# Side-chain changes in a minibinder for a barstar-domain protein

The target is a protein from Holophagaceae that contains a barstar (barnase inhibitor) domain.

Target sequence: MDWSRFATAGDPWIHLWRGTAAGLVDAVPAGKGPLLRWLRGSRMGTRAALMDEWAAAAQFPPHFGATWDGLRDCLADLPEGGIFLILDADQLLQDAPLEDGTTLWAVLADAAGDLAPRPFHLVLQVEASRHGEWVEALGALKVAFRQL

The binder is a helical miniprotein of 66 residues.

Starting sequence: MSVEEYIMLLWVYILYAARRGAEEIREVIEEYKRIAEEFEGEEREELLAVIEAAERFLEEFEREHR

Structure prediction before any mutation:
């Protein structure tokens, strides 16, 4: 896995990991390379928990308001952009209303556009039983993504 | 939201609805059909194409989950 390409802005910004969570952890380079930030989907079942996890992973300043607008603003201000590895991405907002999911992804898409030329990339790990479902949905609905 | 944003985010609606089952997926598809009525010409045709793709996804989902 060549992680150096993630150090620049580019399309696709969504990447789907083919393997297990352990496999993704093992694939992350030791030492030099772009800064990769971990997020745990299992800890982002609600809107509030998601805001906490993102704030910690991205080290948002103390004035972060923990709202969708606040998340949008803090992501757009990331000085070097970001590369975010989301474990258990299939568990995102599992205890939240359906529209929180679409709001999250709209905010993330805005960040990908607003940060250019700074990088913004997501690497998503999902449970093996749901991987085919994710590939099919992204492909059928014409979302640009890469499998890793 | 623009048509491009609706198309880009349909997969999110579908995958999150799939956690609840086929009936929730179907309701998302029906809502998108209503949204498509607000657009015309090529934009409407683009939405209808992704809606058709979502219907195929639902058919596969129902086959695998009854």
């Amino acid at each position: 896995m060549d992680w150096s390409r993630f150090a620049t802005a580019g399309d696709p910004w969504i990447h789907l990991w083919r393997g297990t969570a352990a496999g993704l952890v093992d694939a992350v380079p030791a030492g030099k390379g772009p800064l990769l930030r971990w997020l745990r989907g299992s800890r982002m079942g609600t809107r509030a928990a998601l805001m906490d996890e993102w704030a910690a992973a991205a080290q948002f300043p103390p004035h972060f308001g923990a709202t969708w607008d606040g998340l949008r603003d803090c992501l757009a201000d990331l000085p070097e952009g970001g590369i975010f590895l989301i474990l258990d991405a299939d568990q995102l907002l599992q205890d939240a209303p359906l529209e929180d999911g679409t709001t999250l992804w709209a905010v993330l898409a805005d960040a990908a556009g607003d940060l250019a030329p700074r990088p913004f990339h997501l690497v998503l790990q999902v449970e093996a039983s749901r991987h085919g479902e994710w590939v099919e949905a992204l492909g059928a609905l014409k979302v640009a993504f890469r499998q890793l | 939201m623009s048509v491009e944003e609706y198309i880009m985010l349909l997969w999110v609606y579908i995958l999150y609805a799939a956690r609840r089952g086929a009936e929730e997926i179907r309701e998302v598809i029906e809502e998108y059909k209503r949204i498509a009525e607000e657009f015309e010409g090529e934009e409407r045709e683009e939405l209808l194409a992704v809606i058709e793709a979502a219907e195929r996804f639902l058919e596969e989902f129902e086959r695998e989950h009854r």

The site on the target consists mainly of helices and adjoining loops, from Asp90 to Ala106 and from Arg130 to Val143, with a mix of nonpolar and charged side chains. All structures here are predicted, and each binding outcome is computed from the modelled interface rather than measured. Each mutant is compared with the reference, the best design up to that point.

## 1. Position 12

Problem: The starting design has no reliable placement on the target, so its contacts are unknown. What does tryptophan in place of the binder's Val12 do?

Solution: The mutant scores above the start and becomes the reference. Trp12 rests against the target's Leu92, Gly101, Trp105 and Trp134. Its broad ring probably anchors the first helix by covering nonpolar surface that valine cannot reach.

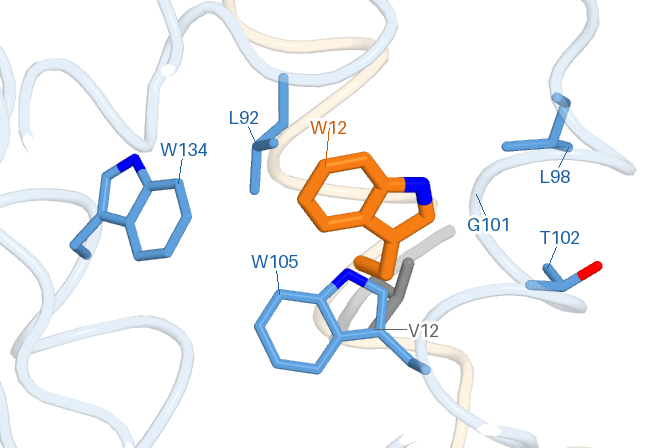
Tryptophan (orange) in place of Val12 (gray), with target residues in blue, including Leu92, Gly101, Trp105 and Trp134. Here and below, any dashes link polar atoms that lie close in one sampled model; the description keeps to bonds found in a majority of the models.

## 2. Position 15

Problem: The binder's Leu15, one turn along, touches the target's Glu133, Trp134 and Ala137. How does phenylalanine fare in its place?

Solution: It scores far below the reference, so leucine stays. The binder no longer has a dependable predicted position, which suggests that a rigid ring fits poorly against this target helix.

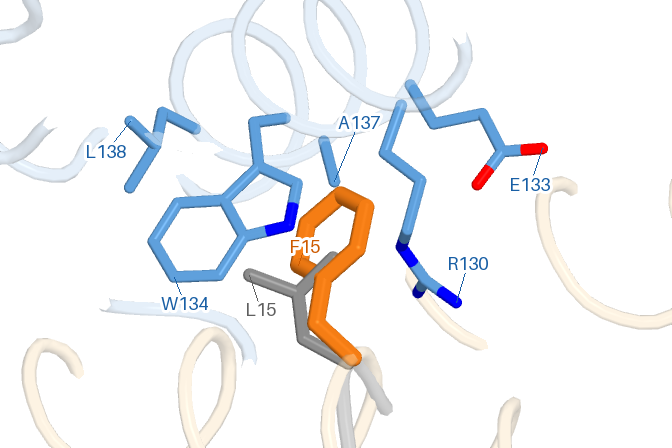
Phenylalanine in place of Leu15, near the target's Glu133, Trp134, Ala137 and Leu138.

## 3. Positions 50, 60 and 64

Problem: On the binder's third helix, Val50 grazes the target's Leu141, while Glu60 and Glu64 make no consistent contact. What comes of arginine in place of Val50, lysine in place of Glu60 and arginine in place of Glu64?

Solution: Together they score above the reference, and all three are carried forward. Arg50 hydrogen-bonds to the backbone of the target's Leu141 and lies against its Lys142, while Lys60 and Arg64 form salt bridges with its Glu136. Elsewhere, binder Arg19 reaches target Arg130, and binder Trp12 leaves target Leu92. Turning negative charges positive near a glutamate plausibly helps, but no single change can be credited.

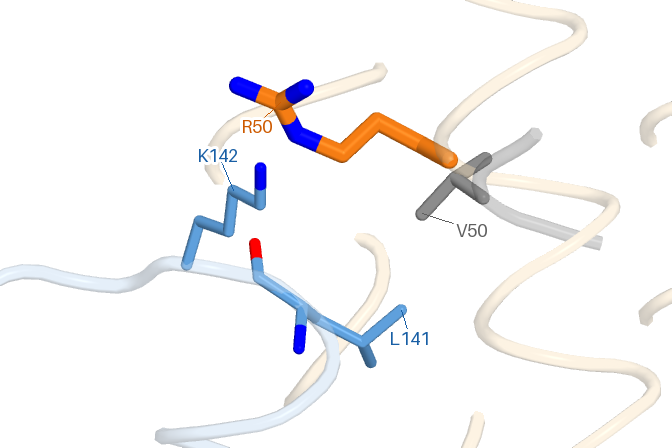
Arginine in place of Val50, with the target's Leu141 and Lys142.

## 4. Position 16

Problem: The binder's Tyr16 hydrogen-bonds to the backbone of the target's Ala96 and leans on its Leu98. What happens with histidine in place of Tyr16?

Solution: This mutant scores below the reference and is set aside. His16 still touches Leu98, and bonds to the target's Leu92 backbone instead. Binder Trp12 regains Leu92 and the backbone of binder Leu15 bonds to target Arg130, but binder Ile14 loses target Leu141. The smaller, more polar ring may seat the helix less well.

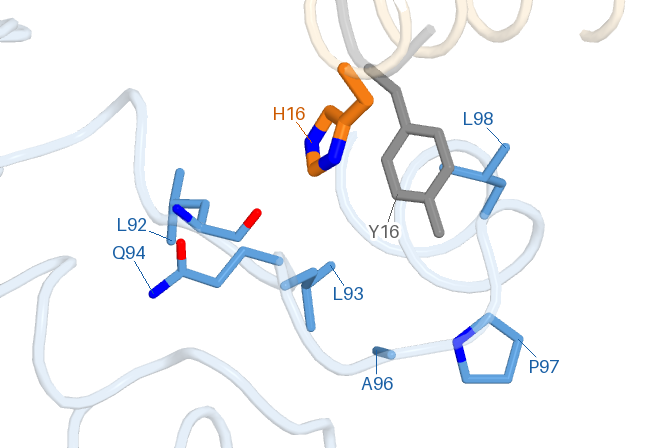
Histidine in place of Tyr16, near the target's Leu92, Ala96 and Leu98.

## 5. Position 15

Problem: With the third helix changed, binder Leu15 still meets target Glu133, Trp134 and Ala137. How does phenylalanine in place of Leu15 do here?

Solution: The score falls far below that of the reference, which stands. No trustworthy complex is predicted, so the likely crowding seems unrelieved by the new salt bridges.

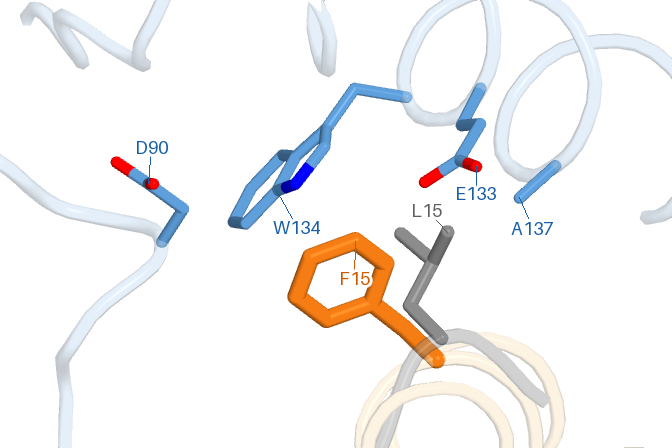
Phenylalanine in place of Leu15, with the target's Asp90, Glu133, Trp134 and Ala137.

## 6. Position 11

Problem: The binder's Trp11 spreads across the target's Trp105, Trp134, Leu138, Leu141 and Val143. What is the effect of histidine in place of Trp11?

Solution: Scoring far below the reference, the mutant is dropped. Its placement on the target is uncertain. This patch is hydrophobic, and burying histidine's polar nitrogens there without partners is probably costly.

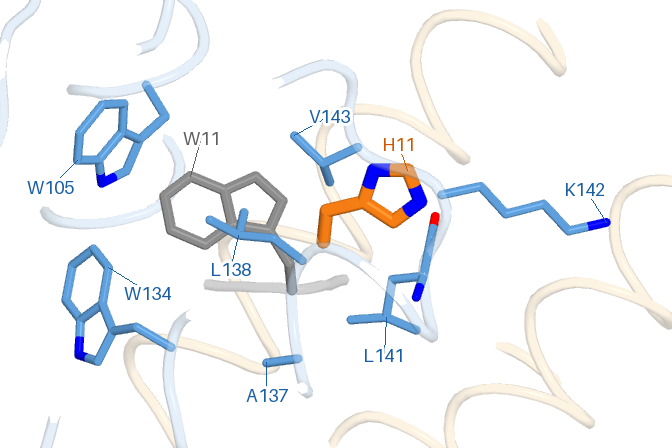
Histidine in place of Trp11, among the target's Trp105, Trp134, Leu138, Leu141 and Val143.

## 7. Position 60

Problem: The binder's Lys60 lies against the target's Glu136 and forms a salt bridge with it. How does histidine in place of Lys60 compare?

Solution: It scores above the reference and is kept. His60 stays against Glu136, with a hydrogen bond replacing the salt bridge, and binder Ala53 now touches target Ala140. The shorter, less flexible side chain may let the third helix settle closer.

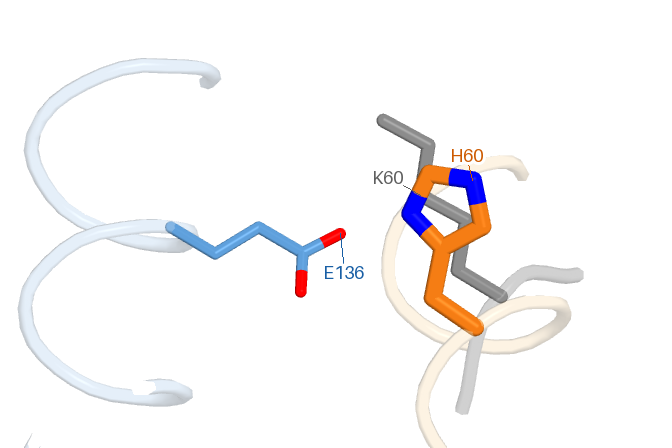
Histidine in place of Lys60, with the target's Glu136.

## 8. Position 10

Problem: The binder's Leu10 rests on the target's Leu141. What does phenylalanine in place of Leu10 bring?

Solution: The change scores far below the reference and is not kept. There is no reliable model of the complex to show why, though the ring may be too bulky for the space leucine fills.

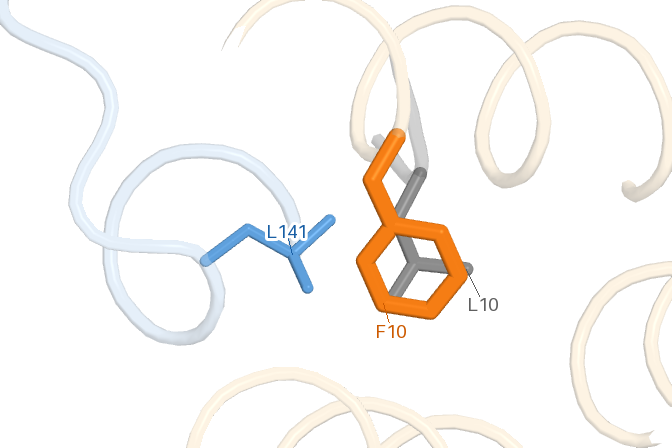
Phenylalanine in place of Leu10, with the target's Leu141.

## 9. Position 15

Problem: In the reference carrying His60, binder Leu15 touches target Glu133, Trp134 and Ala137. Where does phenylalanine in place of Leu15 land?

Solution: Once more it scores far below the reference, with no settled binding position, and leucine remains. The same result in three backgrounds points to a local misfit.

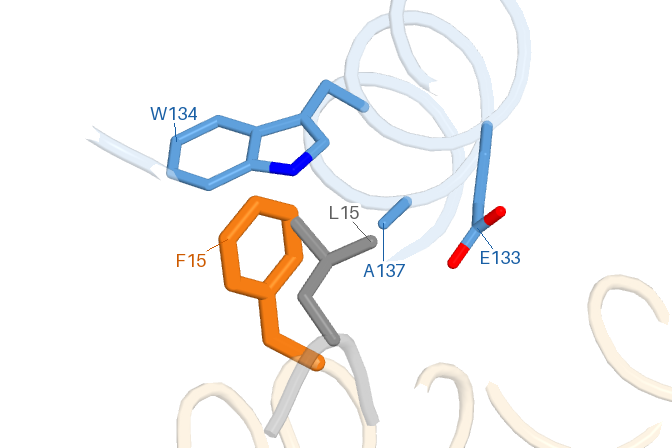
Phenylalanine in place of Leu15, beside the target's Glu133, Trp134 and Ala137.

## 10. Position 15

Problem: What about histidine in place of the binder's Leu15, facing the same Glu133, Trp134 and Ala137 of the target?

Solution: Histidine also scores far below the reference and is discarded. The binder cannot be placed with confidence. Since both a polar and a nonpolar ring fail, this spot appears to favor leucine's branched aliphatic shape.

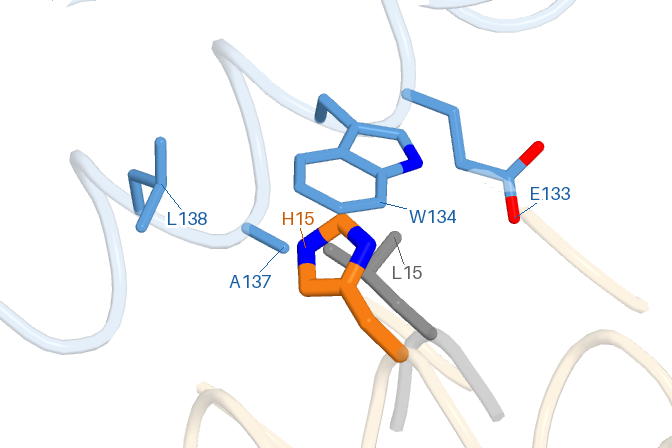
Histidine in place of Leu15, with the target's Glu133, Trp134, Ala137 and Leu138.

## 11. Positions 11, 18 and 31

Problem: In the binder, Trp11 covers the hydrophobic patch around target Leu138, Ala18 brushes target Arg130 and Glu133, and Glu31 on the second helix has no lasting target contact. What follows from phenylalanine in place of Trp11, arginine in place of Ala18 and arginine in place of Glu31?

Solution: The combination scores far below the reference, and none of it is retained. No dependable complex emerges. Arg18 might be crowded or repelled by the target's Arg130, but the effects of the three changes cannot be separated.

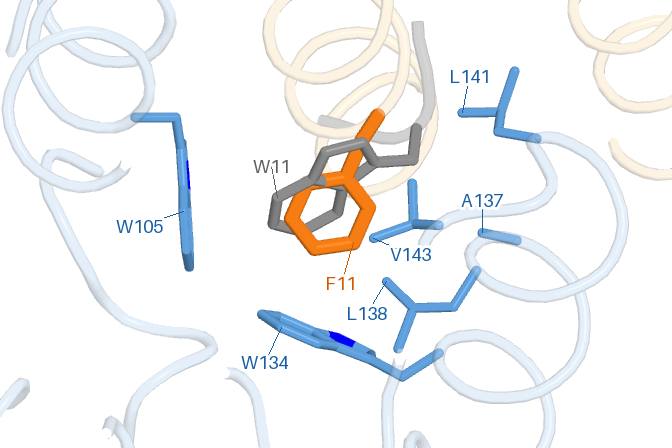
Phenylalanine in place of Trp11, near the target's Trp105, Trp134, Leu138 and Leu141.

## 12. Position 16

Problem: The binder's Tyr16 now touches the target's Pro97 and Leu98 and bonds to its Ala96 backbone. How does leucine in place of Tyr16 perform?

Solution: Leucine scores below the reference, so tyrosine stays. Of those contacts, only the one with Leu98 survives. Leucine probably lacks the reach and flat surface of a large aromatic side chain.

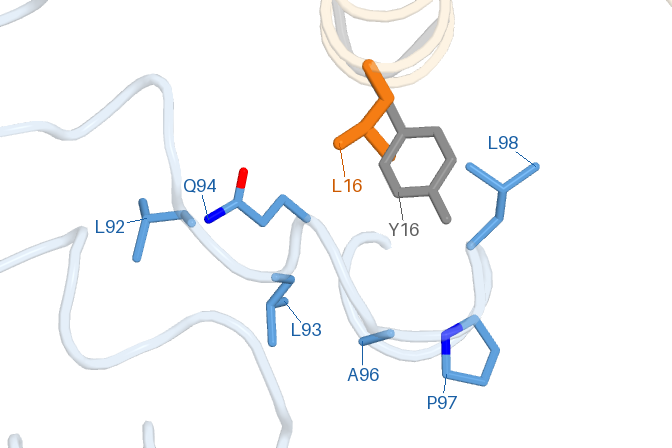
Leucine in place of Tyr16, near the target's Ala96, Pro97 and Leu98.

## 13. Position 11

Problem: Binder Trp11 still contacts target Trp105, Trp134, Leu138, Leu141 and Val143. What results from proline in place of Trp11?

Solution: This mutant scores above the reference and takes over from it. Pro11 keeps only Leu141 and Val143, but binder Met8 gains target Ala106, and binder Trp12 gains the target's Ile14 and Leu138. Meanwhile Trp12 leaves target Gly101, binder Leu15 leaves target Glu133, and binder Tyr16 loses its bond to target Ala96.

Proline usually strains a helix, so the result is unusual. One reading is that a small nonpolar residue here frees room for Trp12 to sit deeper.

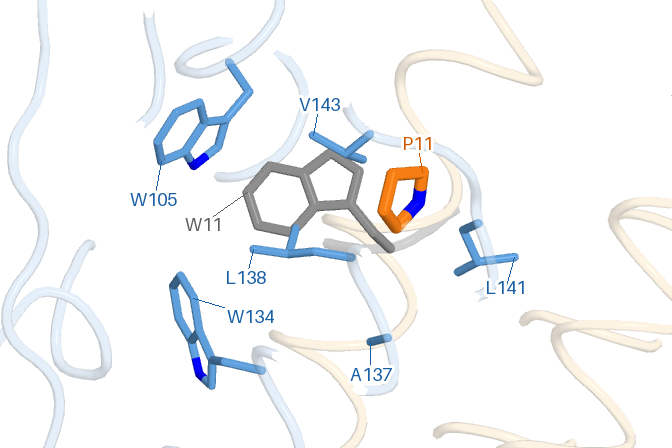
Proline in place of Trp11, with the target's Trp105, Trp134, Leu138, Leu141 and Val143.

## 14. Position 16

Problem: In the new reference, binder Tyr16 lies on target Gly101 and hydrogen-bonds to target Trp105. What does phenylalanine in place of Tyr16 do?

Solution: It scores about level with the reference, which keeps tyrosine. Phe16 nestles against the target's Leu92, Leu93, Gly101 and Trp105, and binder His65 gains a hydrogen bond to target Glu133. These contacts may offset the lost hydroxyl, suggesting that the six-membered ring matters most.

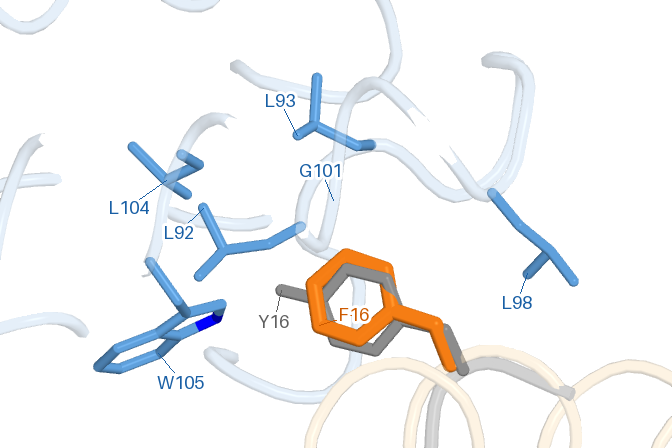
Phenylalanine in place of Tyr16, among the target's Leu92, Leu93, Gly101 and Trp105.

## 15. Position 11

Problem: The binder's Pro11 touches the target's Leu141 and Val143. How does valine in place of Pro11 compare?

Solution: The two score about the same, and proline stays. Val11 keeps both contacts and adds target Ala137 and Leu138. However, binder Trp12 loses target Ile14, binder Ile14 loses target Leu141, and binder Leu15 loses target Leu138. Gains and losses seem to cancel, so a compact nonpolar side chain probably suffices.

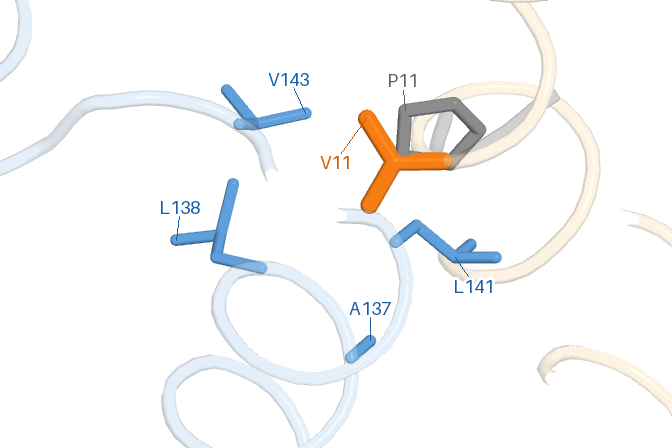
Valine in place of Pro11, with the target's Ala137, Leu138, Leu141 and Val143.

## 16. Position 10

Problem: Binder Leu10 still sits against target Leu141. What happens with arginine in place of Leu10?

Solution: Arginine scores far below the reference, and leucine is retained. The prediction gives no firm placement. A long, charged side chain is likely a poor partner for Leu141 and, like phenylalanine, may be too large.

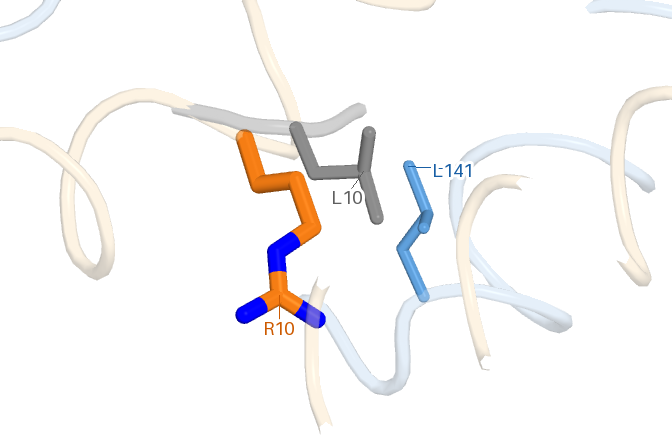
Arginine in place of Leu10, with the target's Leu141.

## What this target wants from a binder

The best design is mutant 13, which scores far above the start and has a confidently predicted interface. It differs from the start by carrying Pro11, Trp12, Arg50, His60 and Arg64.

Final sequence: MSVEEYIMLLPWYILYAARRGAEEIREVIEEYKRIAEEFEGEEREELLARIEAAERFLEHFERRHR

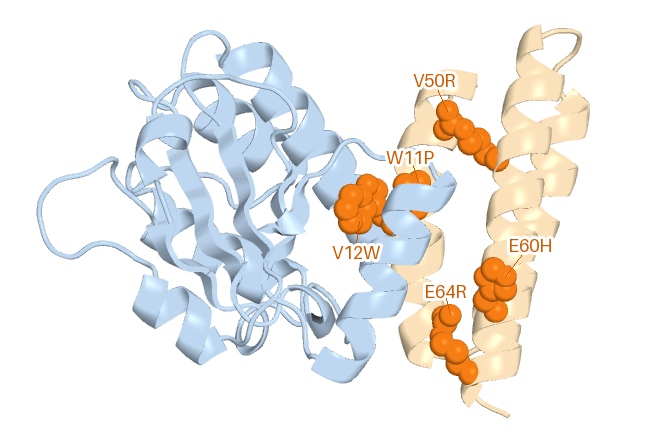
The whole final complex, with the target pale blue, the binder pale orange and the side chains that differ from the start as orange spheres.

The predictions favor a hydrophobic face on the binder's first helix, centered on a tryptophan at position 12 that meets the target's Ile14, Thr102, Trp105, Trp134 and Leu138. Beside it, position 11 does best with a compact nonpolar residue, proline or valine. Leucine suits position 10, against target Leu141, and position 15, against target Trp134, Ala137 and Leu138. Position 16 prefers tyrosine or phenylalanine.

On the third helix, the models favor polar partners for the target's Glu136: histidine at position 60 for a hydrogen bond and arginine at 64 for a salt bridge. Neither Arg64 nor Arg50 is tested alone, and Arg50 ends up near the like charge of target Lys142, so its value is especially uncertain.

For predicted binding, the changes to avoid in the binder are phenylalanine or arginine at position 10, histidine at 11, and phenylalanine or histidine at 15. Histidine or leucine at 16 is also disfavored, at a smaller cost.